Engineer: Which surface does this 82-residue minibinder cover on its target, the UPF0125 protein bbp_234 from Buchnera aphidicola subsp. Baizongia pistaciae?

The target is: MITITIVYFTNKIQHVKKIKLNIGTPVHEALKILQINIKKNNKIGIYGELVSLNHILNNKDRLEIYRPLKINPRELRKQKINRKLK

The starting binder is: SIIEVDNMTLDEMKKIVKQIKKEVEEEIKEKGLTDLDAEQLATLYVRRILRYAREKGYSHDNMFKLSNLLMEVLGYEVIYEN

Predicted starting complex, target first:
């Protein structure tokens, strides 16, 4: 058995939970066990490093669930224009 | 203890938190990020400080302490669930 820490947010509350898993459990299975639905724009990190849903969890991992930022559409257009002018 | 490796003082942690807070605020302005809610802001700050701490080689315990201090400074409550 391994023990991992799960970190996620609701409003201004950081939730921290420890769970026990079988050795060799990938991230997507851990989320399924926790009944956590990942939307397509969510990201998963371990100690701040982005990982895939296929990443095999290790004992004492800190799994973080991130809601991604939206890029301002005007700023995205500026980035494309600047590339063409170079 | 003969060796106290990777032991951070509160003053050192406060300086790092202040630096990270400033950097994220500047990123928000530069990228024109508008209408961020509390969860999105927390994600942006936590990822930034944890990435910084990993790149500096801090222990996982110090990474937790930095993140928790940052959350306290930002006015977030930390709840430990069973």
């Amino acid at each position: 058995m391994i023990t991992i820490t799960i970190v996620y947010f609701t409003n201004k509350i950081q939730h921290v939970k420890k769970i026990k898993l079988n050795i060799g459990t990938p991230v997507h299975e851990a989320l399924k066990i926790l009944q956590i639905n990942i939307k397509k724009n969510n990201k998963i990190g371990i100690y701040g490093e982005l990982v895939s849903l296929n990443h095999i969890l290790n004992n004492k991992d800190r799994l973080e669930i991130y809601r991604p930022l939206k890029i301002n559409p005007r700023e995205l257009r500026k980035q494309k224009i600047n590339r063409k002018l170079k | 203890s003969i060796i106290e490796v990777d032991n951070m003082t509160l003053d050192e942690m406060k300086k790092i938190v202040k630096q990270i807070k400033k950097e994220v605020e500047e990123e928000i302005k530069e990228k024109g990020l508008t209408d961020l809610d509390a969860e999105q802001l927390a994600t942006l700050y936590v990822r930034r400080i944890l990435r910084y701490a990993r790149e500096k080689g801090y222990s996982h315990d110090n990474m937790f302490k930095l993140s928790n201090l940052l959350m306290e400074v930002l006015g977030y409550e930390v709840i430990y669930e069973n």

Analyst: It covers several strands and their neighbouring loops. A binder strand pairs with the backbone of target K12, Q14 and V16, while two helices lie across target F9, Y47, Y66 and R67. All structures and binding outcomes here are computed predictions, not experimental measurements.

Engineer: Does the first step, A38→T, I79→W and N82→D, gain or lose affinity?

Analyst: It loses predicted affinity, and the binder sits differently. Binder I79 pairs with the target strand, whereas W79 lies against target N72 and P73. Binder position 38 leaves target N11 and K12 for N41, L69 and I71, and binder D82 hydrogen-bonds to target N72. No single edit can be blamed.

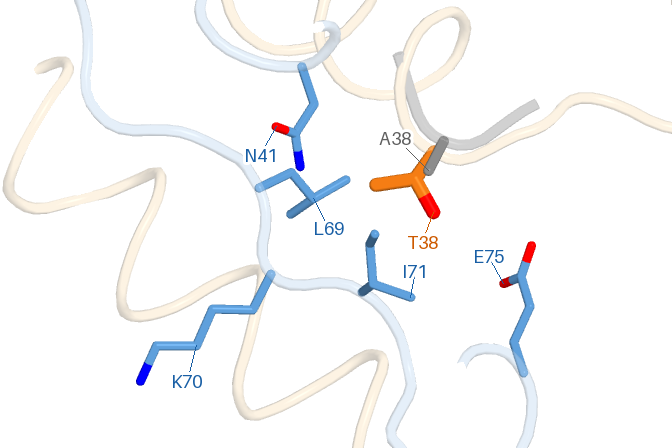
A38→T is shown with the old side chain gray, the new one orange, and target residues including N41, L69 and I71 blue. Only one of the repeated predictions is pictured each time, with dashes for its possible hydrogen bonds; the description keeps to bonds found in a majority of the models.

Engineer: What's the likely effect of E77→L?

Analyst: Likely a large loss in binding, with no reliable placement on the target. Binder E77 bonds to target K12 and Q14 through its backbone, which leucine could also do, so the contacts don't explain this.

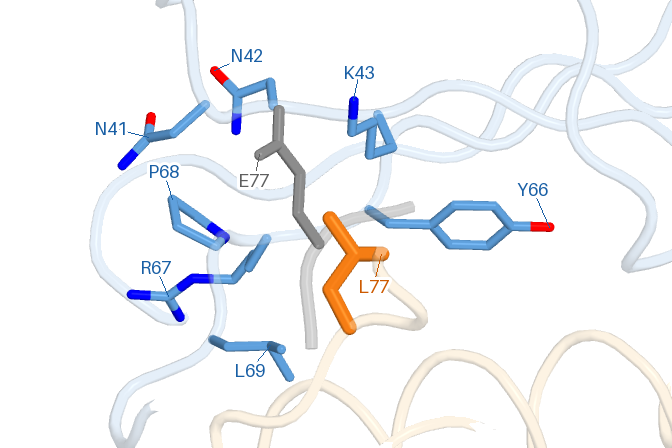
E77→L is shown with target N41, Y66 and R67.

Engineer: Will A42→F, L44→V and H60→I let the binder engage more strongly?

Analyst: No, far less strongly in the prediction, which finds no clear binding mode. The original residues touch target F9, L69 and Y47, respectively. Phenylalanine may be too large where alanine meets target F9, though that edit isn't isolated.

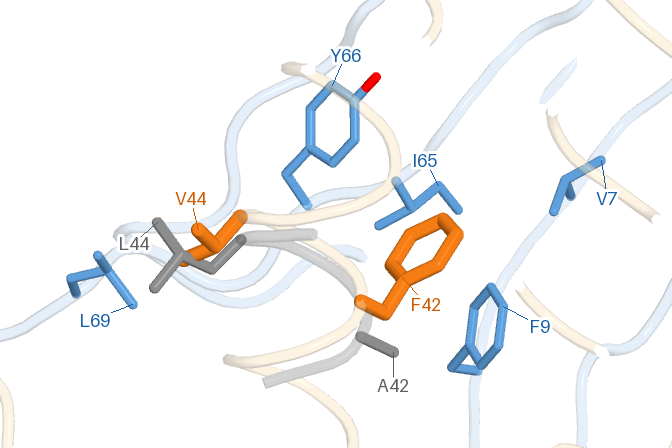
A42→F and L44→V are shown with target F9, Y66 and L69.

Engineer: What consequence do R47→Y, H60→Y and V78→T have?

Analyst: Predicted binding becomes much weaker, and the binder's position is uncertain. Binder R47 ordinarily lies on target L50 and Y66, H60 on target Y47, and V78 on target Q14. The bulky tyrosines might fit poorly, but any of these edits could be responsible.

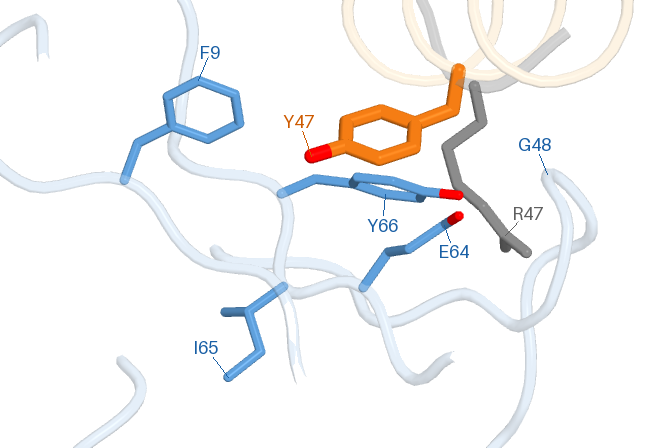
R47→Y is shown with target G48, E64 and Y66.

Engineer: Does F64→S gain or lose affinity?

Analyst: It gains predicted affinity and becomes the best design so far. Phenylalanine contacts target T5, Y47 and R62; serine keeps only R62. Binder N68 also replaces S67 as that arginine's hydrogen-bond partner. Removing the ring may give the charged side chain room to settle among polar neighbours.

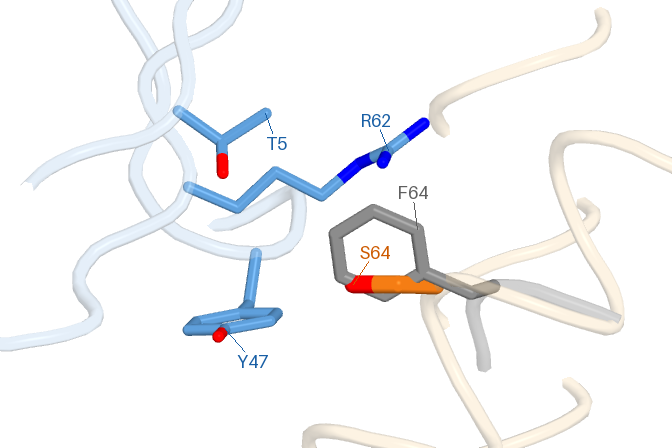
F64→S is shown with target T5, Y47 and R62.

Engineer: What's the likely effect of adding A38→S, V46→A and H60→K?

Analyst: Likely a slight gain, and all three are kept. Binder K60 preserves histidine's contact with target Y47 and adds a salt bridge to target D61. Lysine plausibly suits this spot, offering a hydrocarbon stem to the ring and a positive tip to the acid. Binder S38 still meets target N11 and K12, and A46 target F9, so credit can't be assigned.

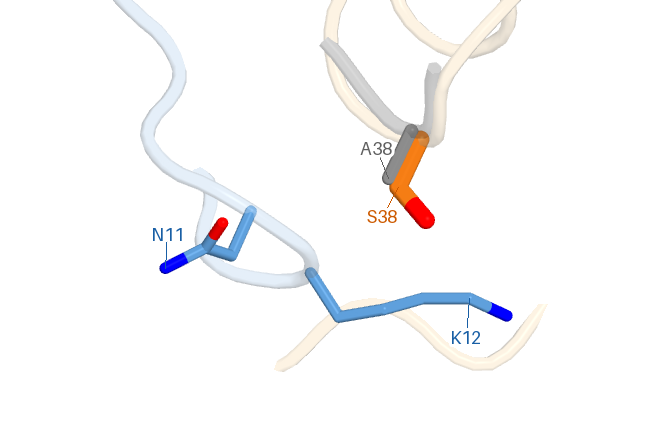
A38→S is shown with target N11 and K12.

Engineer: Will T34→M, R54→N and M63→V make it engage more strongly?

Analyst: No, less strongly, as modelled. Binder R54 forms a salt bridge with target E49 and a hydrogen bond to the target's Y47 backbone. The shorter, neutral asparagine makes neither, which may explain the loss. Binder V63 still touches target Y47, while M34 keeps a backbone bond to target K70 but packs less widely.

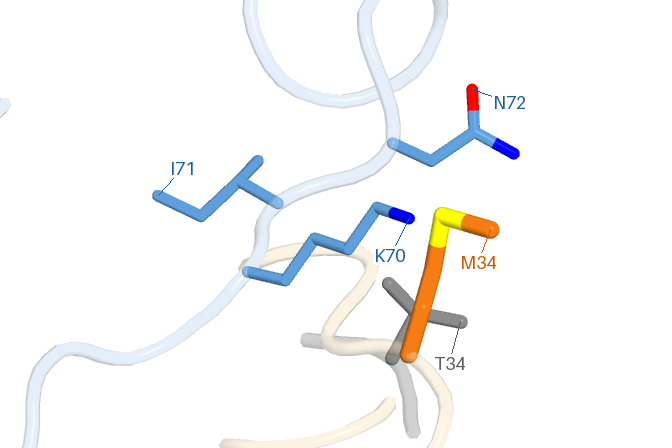
T34→M is shown with target K70, I71 and N72.

Engineer: What do E30→A, R47→M and S67→A do to binding?

Analyst: Predicted binding becomes slightly stronger, and this step carries forward. Binder M47 gives up arginine's hydrogen bond to target G48 but stays against target L50 and Y66, which may favor a flexible, nonpolar partner. Binder A30 loses a backbone bond to target Q79, and A67 only grazes the target. Elsewhere, binder T43 gains a bond to the target's R67 backbone. The edits' separate effects are unknown.

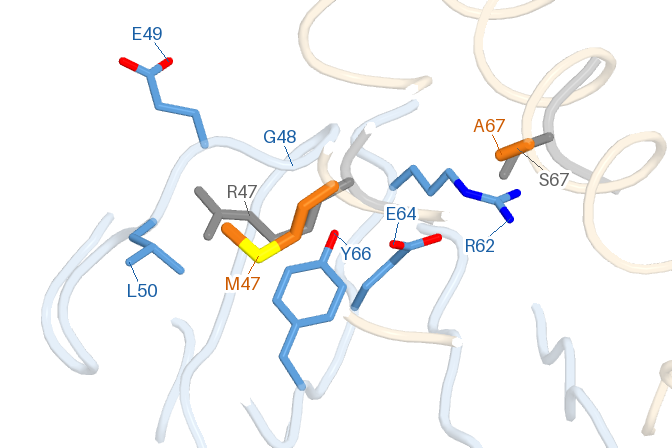
R47→M and S67→A are shown with target L50, R62 and Y66.

Engineer: Against the best design so far, do E39→D, L50→M and N82→D gain or lose affinity?

Analyst: They lose predicted affinity. Binder D39 retains the salt bridge to target R67 but lacks glutamate's contacts with target F9 and the N11 backbone, perhaps because it is one carbon shorter. Binder M50 stays on target Y47 while trading G48 for R62 and E64, and binder D82 rests against target K18.

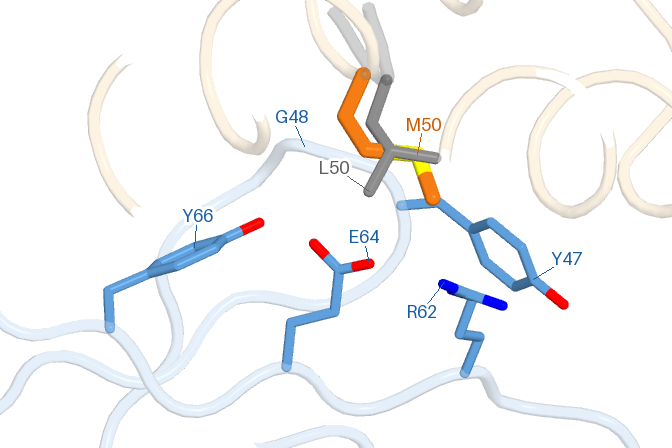
L50→M is shown with target Y47, R62 and E64.

Engineer: What's the likely effect of E77→K?

Analyst: Likely no real change, so binder E77 stays. The backbone bonds to target K12 and Q14 survive the charge reversal. Given leucine's result, this position may need polarity more than a particular charge.

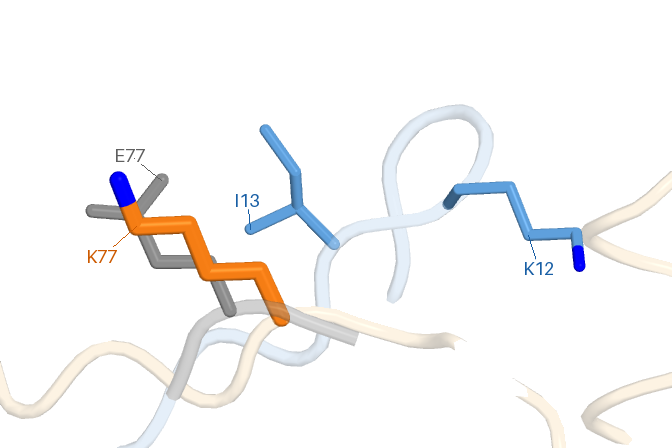
E77→K is shown with target K12 and I13.

Engineer: Will A42→E, Y76→D and E81→W strengthen engagement?

Analyst: No, it is expected to be far weaker, with no convincing complex. Binder A42 and Y76 both touch target F9, where burying acids would probably be costly. Tryptophan may also disrupt binder E81's hydrogen bonds to target Y8 and H15.

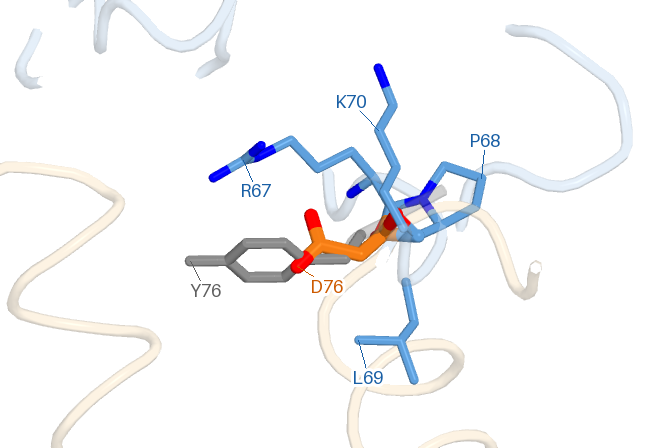
Y76→D is shown with target R67, P68 and L69.

Engineer: What consequence do Q40→F, R54→L and E81→M have?

Analyst: Computed binding becomes much weaker, leaving no dependable arrangement. Binder Q40 normally lies against target R67, while R54 hydrogen-bonds to target Y47, and E81 to target Y8 and H15. Hydrophobic replacements presumably can't satisfy those polar partners.

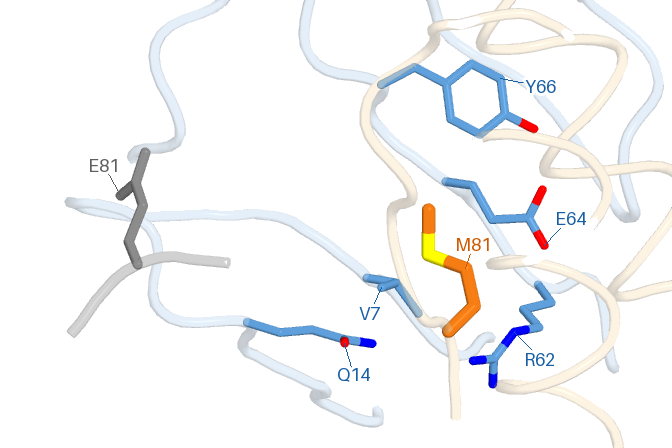
E81→M is shown with target Q14, R62 and E64.

Engineer: Does K31→L gain or lose affinity?

Analyst: Neither, by prediction, so it isn't kept. Lysine has no persistent target contact, whereas leucine reaches target P73, L76 and R77. Meanwhile, binder Y76 leaves target F9 and E81 loses its bond to target Y8, possibly offsetting the new packing.

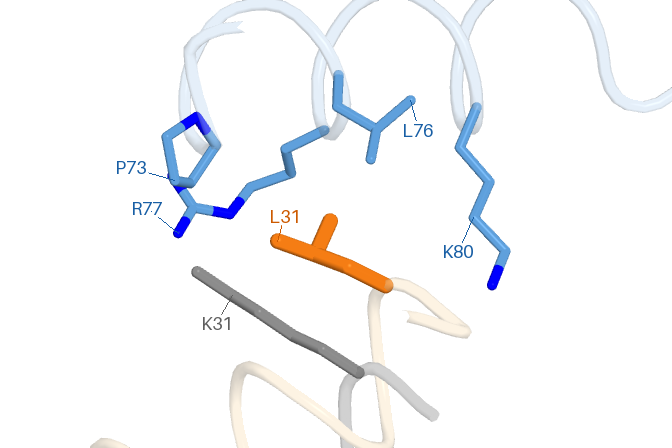
K31→L is shown with target P73, L76 and R77.

Engineer: What's the likely effect of E39→Y?

Analyst: Likely a large loss, with no trustworthy docking. This edit alone removes the glutamate that links target F9, N11 and R67. Tyrosine is bulkier and can't form the salt bridge. Alongside the step containing aspartate, this suggests that both charge and reach matter.

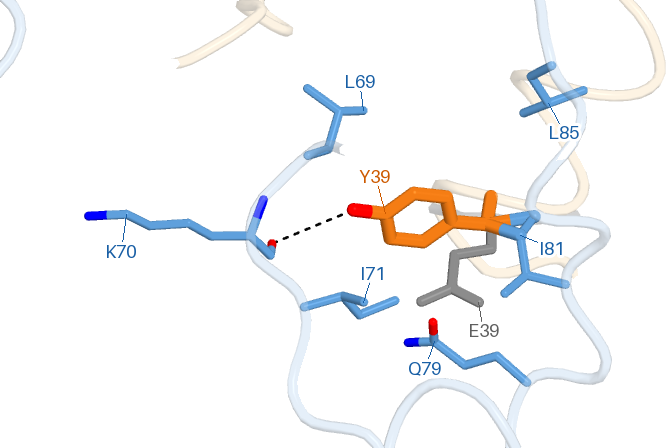
E39→Y is shown with target L69, K70 and I71.

Engineer: Will S38→D let the binder engage more strongly?

Analyst: No, about as strongly in the prediction, so serine stays. Aspartate touches the same target residues, N11 and K12, without forming a salt bridge to the lysine, so its charge appears to add little.

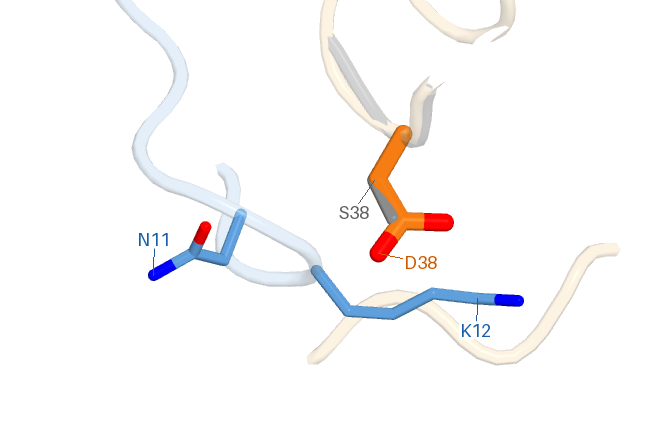
S38→D is shown with target N11 and K12.

Engineer: What do M47→I, L74→D and V78→H do to binding?

Analyst: Predicted binding becomes far weaker, with no settled placement. Branched isoleucine may fit target L50 and Y66 less well than methionine. Binder L74 and V78 only brush the target, so their replacements might instead disturb the binder's own fold.

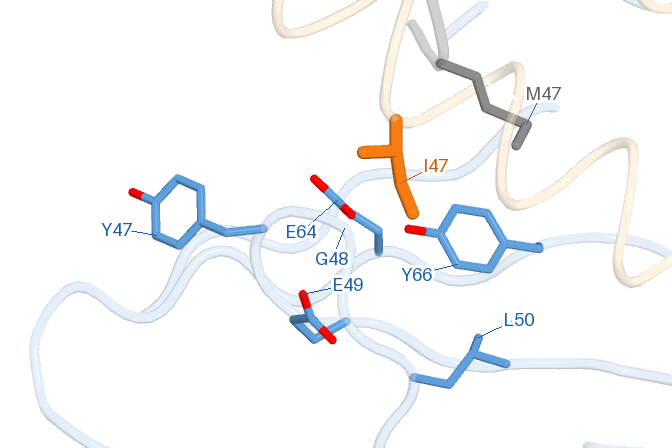
M47→I is shown with target L50 and Y66.

Engineer: Which design is best overall?

Analyst: The one carrying E30→A, A38→S, V46→A, R47→M, H60→K, F64→S and S67→A, which is predicted to bind far better than the start, with a confidently modelled interface.

Its sequence is: SIIEVDNMTLDEMKKIVKQIKKEVEEEIKAKGLTDLDSEQLATLYAMRILRYAREKGYSKDNMSKLANLLMEVLGYEVIYEN

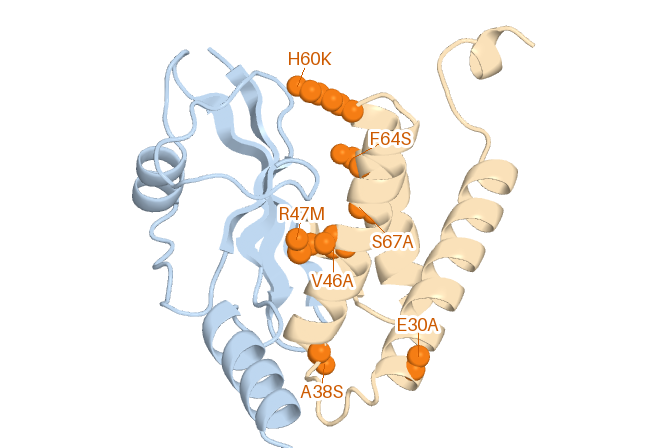
The final complex shows the target pale blue, the binder pale orange, and side chains that differ from the start as orange spheres.

Engineer: What does this target want from a binder?

Analyst: The predictions favor a binder strand whose positions 77, 79 and 81 pair with the backbone of target K12, Q14 and V16, with a polar residue at 77. In the helices, they favor glutamate at 39, bridging target N11 and R67, and a small serine at 64, beside target R62. Single edits support those side-chain choices.

Less certainly, combined edits favor binder A42 and Y76 around target F9, flexible M47 on target L50 and Y66, long positive side chains at 54 and 60 near target E49 and D61, and binder E81 beside target Y8 and H15. The predictions argue against leucine at binder 77, tyrosine at 39, and probably against crowding target F9, placing acids at binder 42 and 76, or swapping hydrogen-bonding side chains at 54 and 81 for hydrophobic ones.